Biochemist: The target is a bacterial DUF4258 domain-containing protein: MEGTKYFRDMLEERGINPSWVERAITTPEKVEDHDDGTRHFLRRIEEHENRWLRVVVNMRSQPNKAVTAFFDRRMRDKK

The starting nanobody, numbered sequentially, is: EVQLVESGGGTVQPGGSLRLSCEVSGTDVGTSAVGWDRQAPGKQRELVATILSDGGEYYADSVKGRFAISRDKDKNTVYLEMNNLKPEDTAVYYCDVLYWDDDDLVFFRSWGQGTQVTVSS

The predicted pose of the binder on its target:
Amino acid sequence: MEGTKYFRDMLEERGINPSWVERAITTPEKVEDHDDGTRHFLRRIEEHENRWLRVVVNMRSQPNKAVTAFFDRRMRDKK
Amino acid sequence: EVQLVESGGGTVQPGGSLRLSCEVSGTDVGTSAVGWDRQAPGKQRELVATILSDGGEYYADSVKGRFAISRDKDKNTVYLEMNNLKPEDTAVYYCDVLYWDDDDLVFFRSWGQGTQVTVSS
């Protein structure tokens, strides 16, 4: 397949363990519903210096698909 | 195509027990993260219990010690054993699965009516 960027490839590029994403979606510390139809799942990842992982899921697609994940530095001062 | 079929709900007295079942097709429950959530009238949906793909289990504080999640790989079925049921456990229960479809991570929740659990005298 040509240059399509898949969610798994994004995780690898960013050094994000897929198990961290699972944990964030299933046991989030914070959840945000956004106007663009996405739900953001946030969880600190103990193995990664307790940094906040944000996982974005498209809630309008059937089935719902993860869109992106990244460590959100804007959350650095929150507990 | 993933499909989820929930069953096992009903009406019980406080202190009673129920076992919910979720038959899964289209993905392997043994390699997925699977779980249950619930929604009571007028309240937000809450996570109840989850088994992660690596076998780790999570329970909401409100059900810890009373509920047990499990899966049967041979039947591709997820269970929720509910013991010492309380009126606050009254809700519609939904099962969910989080799985890889090739390189996409998919969160599939039941579209049906769920399964109603009612705890009343």

Structural biologist: All structures and outcomes here are computed predictions, not measurements, and real binding may differ.

Biochemist: Binder L98 rests on target E22, I25 and T26, and V106 on target P63. What does L98K+V106L in CDR3 do?

Structural biologist: It is predicted to destabilize the complex greatly. No reliable pose emerges, but burying a lysine's charge against that helix may be costly.

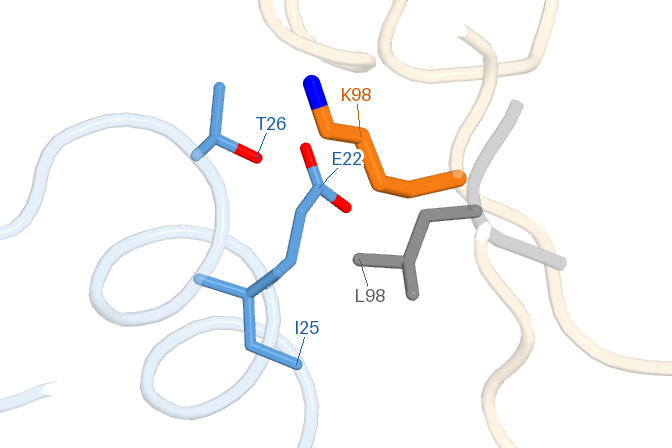
L98K beside target E22, I25 and T26, with the old side chain gray, the new orange and target residues blue. Each close-up shows one of several predicted models, with close polar atoms joined by dashes; the text goes by what most predictions agree on, which may be fewer bonds.

Biochemist: And L52D+S53G in CDR2? L52 grazes target E22 and T26, while S53 hydrogen-bonds to E22.

Structural biologist: I expect a weaker binder. Its placement is uncertain; aspartate may repel E22, and glycine lacks serine's hydroxyl.

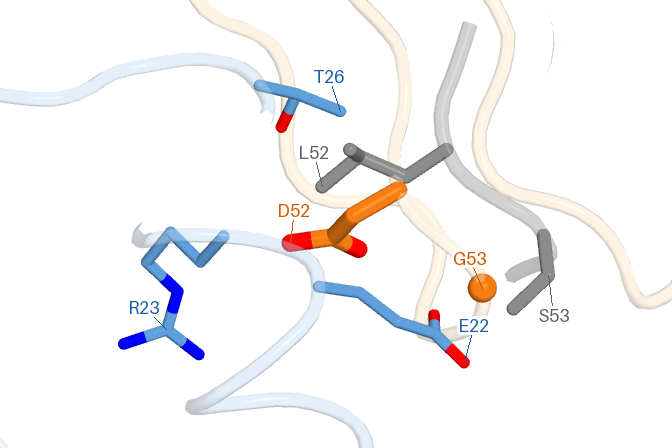
L52D+S53G near target E22, R23 and T26.

Biochemist: D103 forms a salt bridge with target R8, and V106 touches target P63. What about D103Y+V106M?

Structural biologist: The pair is predicted to be harmless but no better, so the template stays. M106 reaches target F7, V21 and A66. Y103 touches only target Y6, but binder D104 takes over the salt bridge, perhaps compensating.

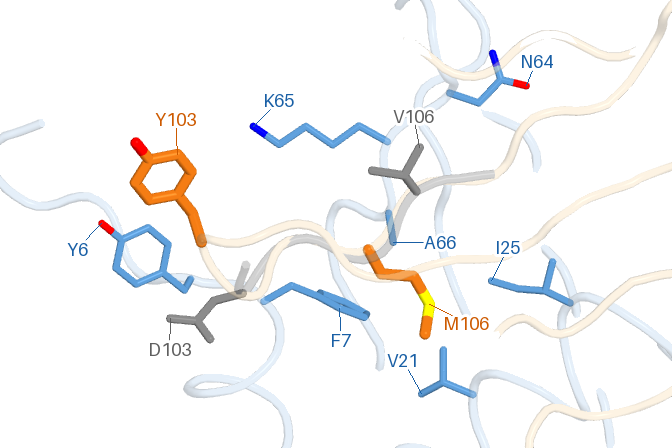
D103Y+V106M with target Y6, F7, V21 and A66.

Biochemist: L52Y+D103E alters that same salt-bridging aspartate and the leucine grazing target E22. How does it fare?

Structural biologist: It is predicted to stabilize the complex and becomes the template. Y52 lies against target E22 and R23 and hydrogen-bonds to T27. That may outweigh E103 losing the salt bridge and approaching the negative target D9.

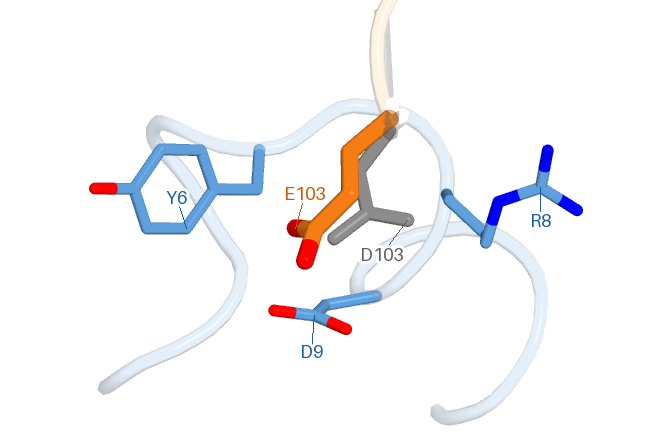
D103E near target Y6, R8 and D9.

Biochemist: Then Y52N+E103I, replacing that tyrosine and the glutamate whose backbone bonds to target R8?

Structural biologist: This should be a much weaker binder by prediction, with no dependable pose. Asparagine may cover the helix poorly, though either substitution could be responsible.

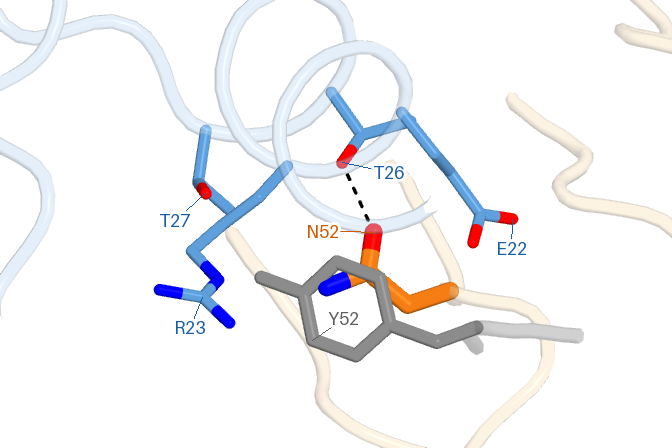
Y52N with target E22, R23, T26 and T27.

Biochemist: T50 touches target T26, and L105 nestles among target F7, V21 and A66. What follows from T50N+L105E?

Structural biologist: It is predicted to be harmful. N50 only brushes T26, and E105 moves to target Y6, probably because a carboxylate suits the hydrophobic patch poorly.

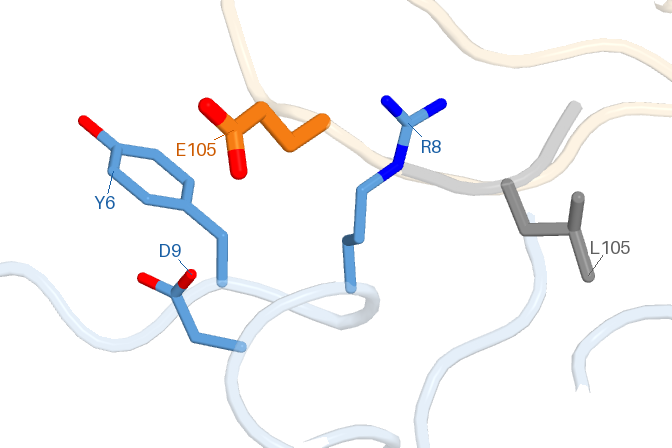
L105E near target Y6, R8 and D9, with the old binder laid onto the new pose.

Biochemist: What of A33R+D102Y? A33 in CDR1 meets target E22, and D102 has a backbone hydrogen bond to target R8.

Structural biologist: Strong destabilization is predicted, and the pose is unresolved. Arginine could complement E22's charge, but may not fit where alanine does.

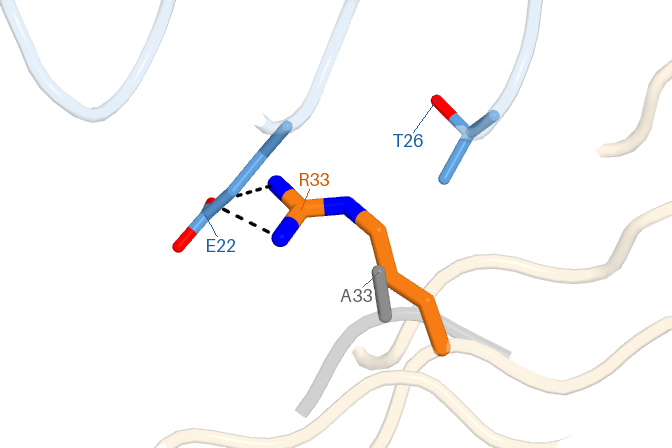
A33R beside target E22 and T26.

Biochemist: And A33V+V106H, at the contacts with target E22 and P63?

Structural biologist: That design is also expected to bind far more weakly. Without a trustworthy pose, crowding by the larger side chains is only a guess.

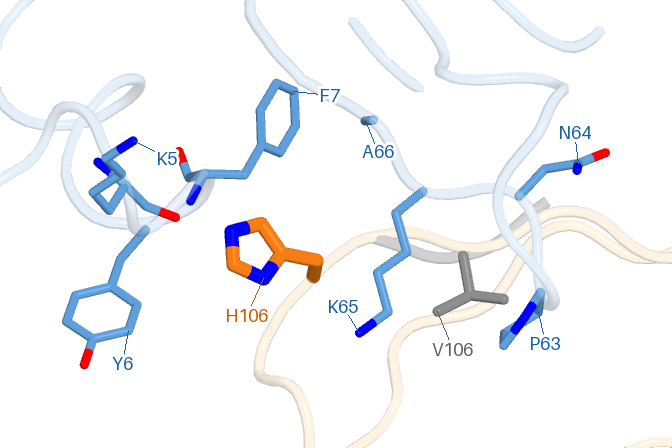
V106H laid onto the template's pose, near target F7, P63 and K65.

Biochemist: Y52L+V106T replaces the tyrosine bonded to target T27 and the valine on target P63. What happens?

Structural biologist: It is predicted to stabilize the complex greatly, and is the new template. L52 keeps only target E22, and the pose shifts. T106 contacts target F7 and K65 and hydrogen-bonds to A66's backbone, while binder L105 now pairs with target R8's backbone. Threonine is shaped like valine but adds a hydroxyl, which may favor this realignment of CDR3.

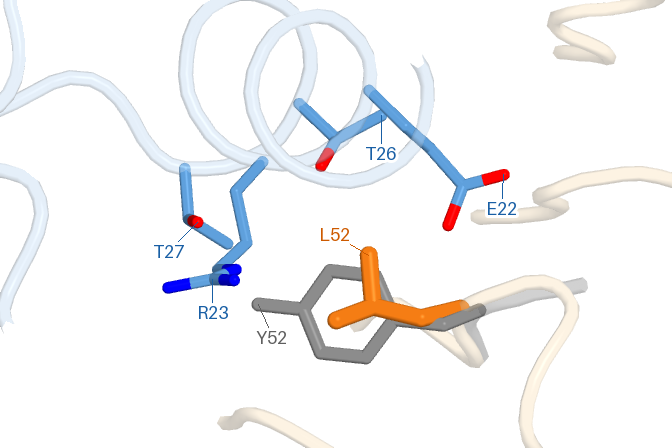
Y52L with target E22, R23, T26 and T27.

Biochemist: S53 still bonds to target E22, and binder F107 now covers target P18 and V21. How about S53K+F107E?

Structural biologist: The prediction is very harmful, with no settled pose. Losing serine's hydroxyl and putting charge on a nonpolar surface could both contribute.

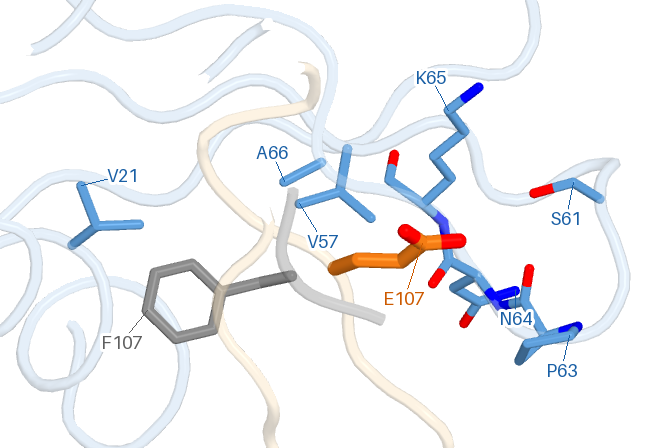
F107E laid onto the template's pose, near target V21, K65 and A66.

Biochemist: What about T106L+F108H? T106 bonds to target A66, and F108 lies on target P63 and K65.

Structural biologist: A much weaker binder is expected. H108 keeps both neighbors, but L106 loses target F7 and the A66 bond, making threonine's removal the likelier cause.

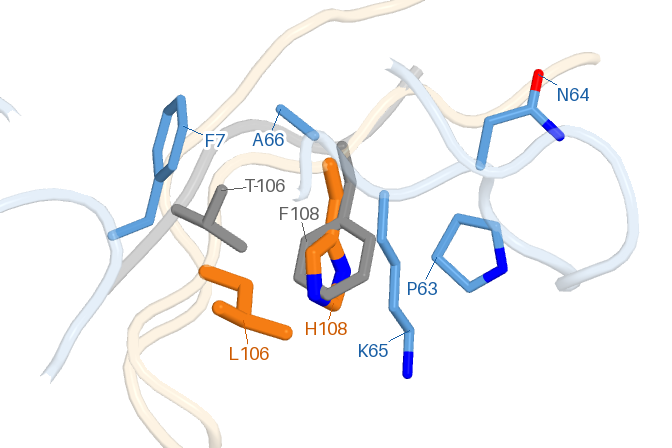
T106L+F108H with target F7, P63, K65 and A66.

Biochemist: L52 touches target E22, while R109 leans on target I25 and pairs with N64's backbone. And L52I+R109Q?

Structural biologist: It is predicted to destabilize the complex. I52 hardly reaches the helix, and Q109 keeps the backbone bond but leaves I25, suggesting looser packing at both sites.

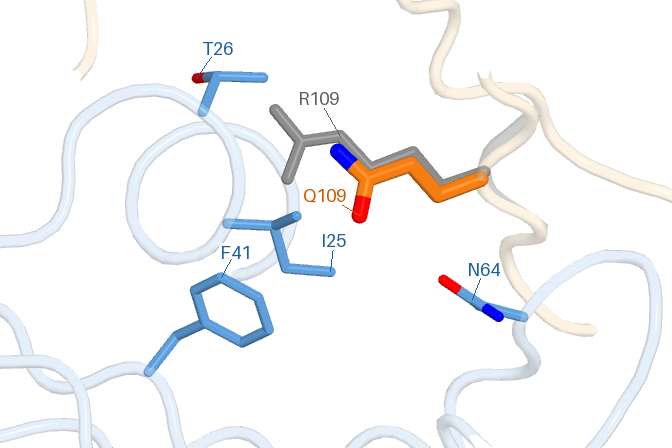
R109Q near target I25, T26, F41 and N64.

Biochemist: How does A33S+L105D do, given A33 on target E22 and L105 on target Y6 and R8?

Structural biologist: It is predicted to be harmful, although S33 gains a hydrogen bond to E22 and D105 a salt bridge to R8. These may not repay the lost Y6 packing and R8 backbone bond, since polar groups must shed water to pair.

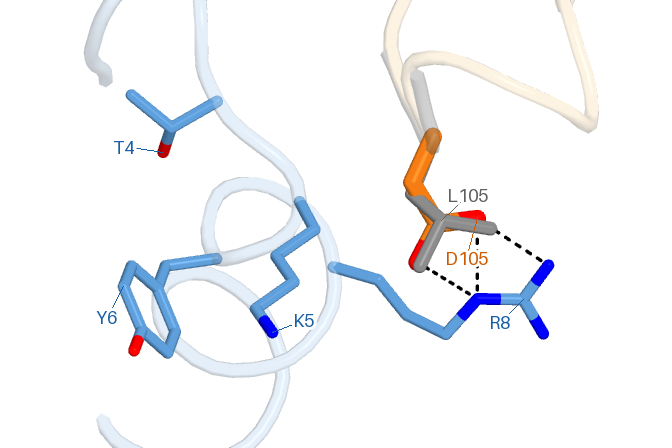
L105D beside target Y6 and R8.

Biochemist: And L105A+F107L, trimming the side chains on target Y6 and R8, and on P18 and V21?

Structural biologist: The complex is predicted to be much less stable. Both positions keep their backbone bonds but lose that packing, with L107 touching target F7 instead. Backbone pairing alone seems insufficient.

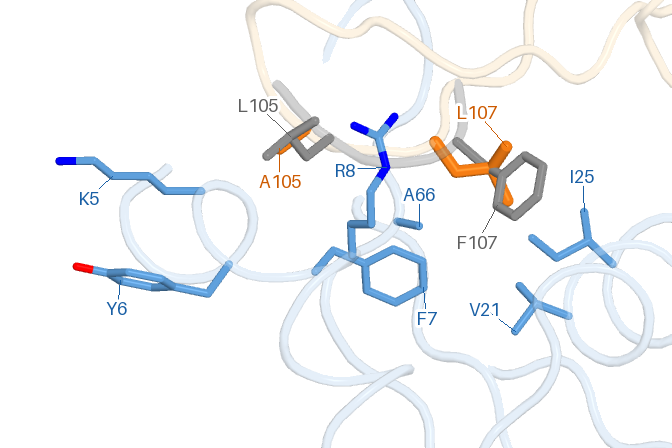
L105A+F107L with target Y6, F7, R8 and V21.

Biochemist: L98 spans target E22, I25 and T26, whereas D104 just skims target Y6. What does L98T+D104W give?

Structural biologist: An expected weaker binder. W104 reaches target T4, but T98 retains only T26, probably being too short to span the helix face.

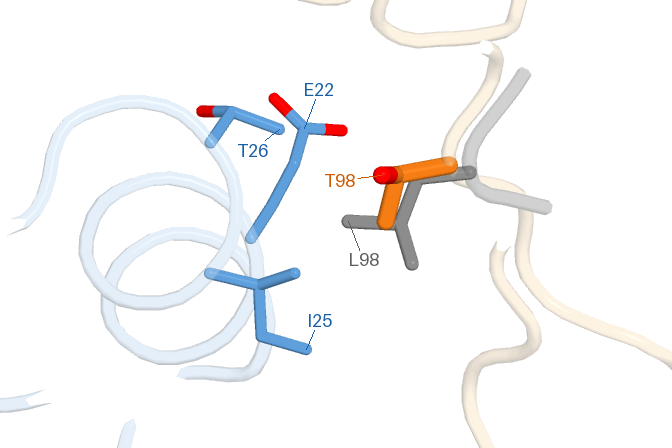
L98T against target E22, I25 and T26.

Biochemist: What about D104W+T106I, changing that aspartate along with the threonine bonded to target A66?

Structural biologist: Together they are predicted to be very harmful. W104 finds no lasting contact. I106 touches target F7, K65 and A66 but lacks the hydrogen bond, again suggesting that the hydroxyl matters.

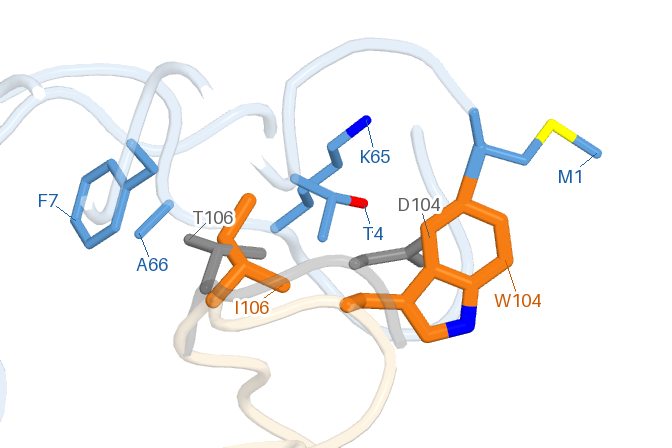
D104W+T106I with target T4, F7, K65 and A66.

Biochemist: And L52Q+F107M, where L52 meets target E22 and F107 covers target P18 and V21?

Structural biologist: Binding is expected to weaken. Q52 trades E22 for a hydrogen bond to target T26, and M107 loses P18, perhaps because a flexible chain covers less than a ring.

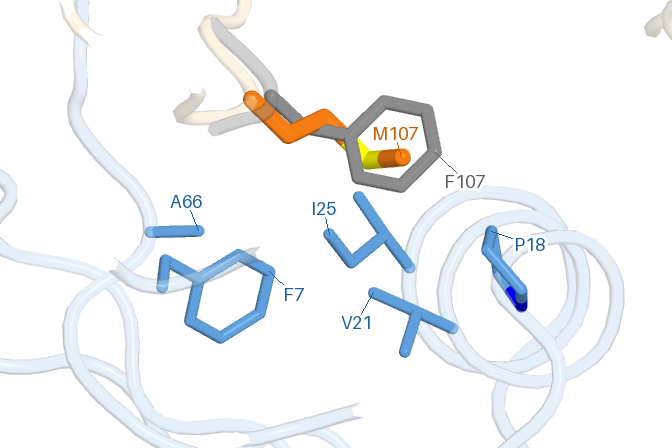
F107M near target P18, V21 and A66.

Biochemist: Which design is best overall?

Structural biologist: The one carrying D103E+V106T, with L52 restored. It has a confidently modelled interface and is expected to be a much stronger binder than the start: EVQLVESGGGTVQPGGSLRLSCEVSGTDVGTSAVGWDRQAPGKQRELVATILSDGGEYYADSVKGRFAISRDKDKNTVYLEMNNLKPEDTAVYYCDVLYWDDEDLTFFRSWGQGTQVTVSS

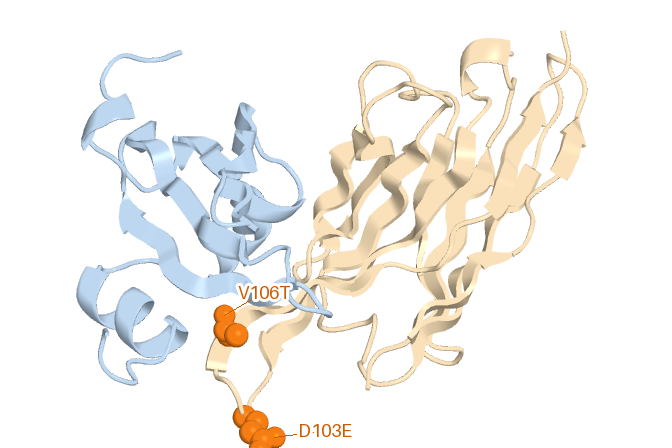
The whole final complex, target pale blue and binder pale orange, with D103E+V106T as orange spheres.

Biochemist: So what does this target want from a binder?

Structural biologist: The predictions favor a CDR3 whose L105, F107 and R109 pair backbones with target R8, A66 and N64, supported by side-chain packing: leucine at 105, an aromatic ring at 107 and a long chain at 109. Between them, binder 106 favors threonine's small, hydrogen-bonding side chain. Around target E22, they favor a small residue at binder 33, serine at 53, leucine at 98, and leucine or tyrosine at 52.

They argue against charge at binder 98, 105 or 107, shrinking those side chains, bulk at 33, and swapping T106 for a larger hydrophobic residue. Since substitutions come in pairs, each single-position preference remains an inference.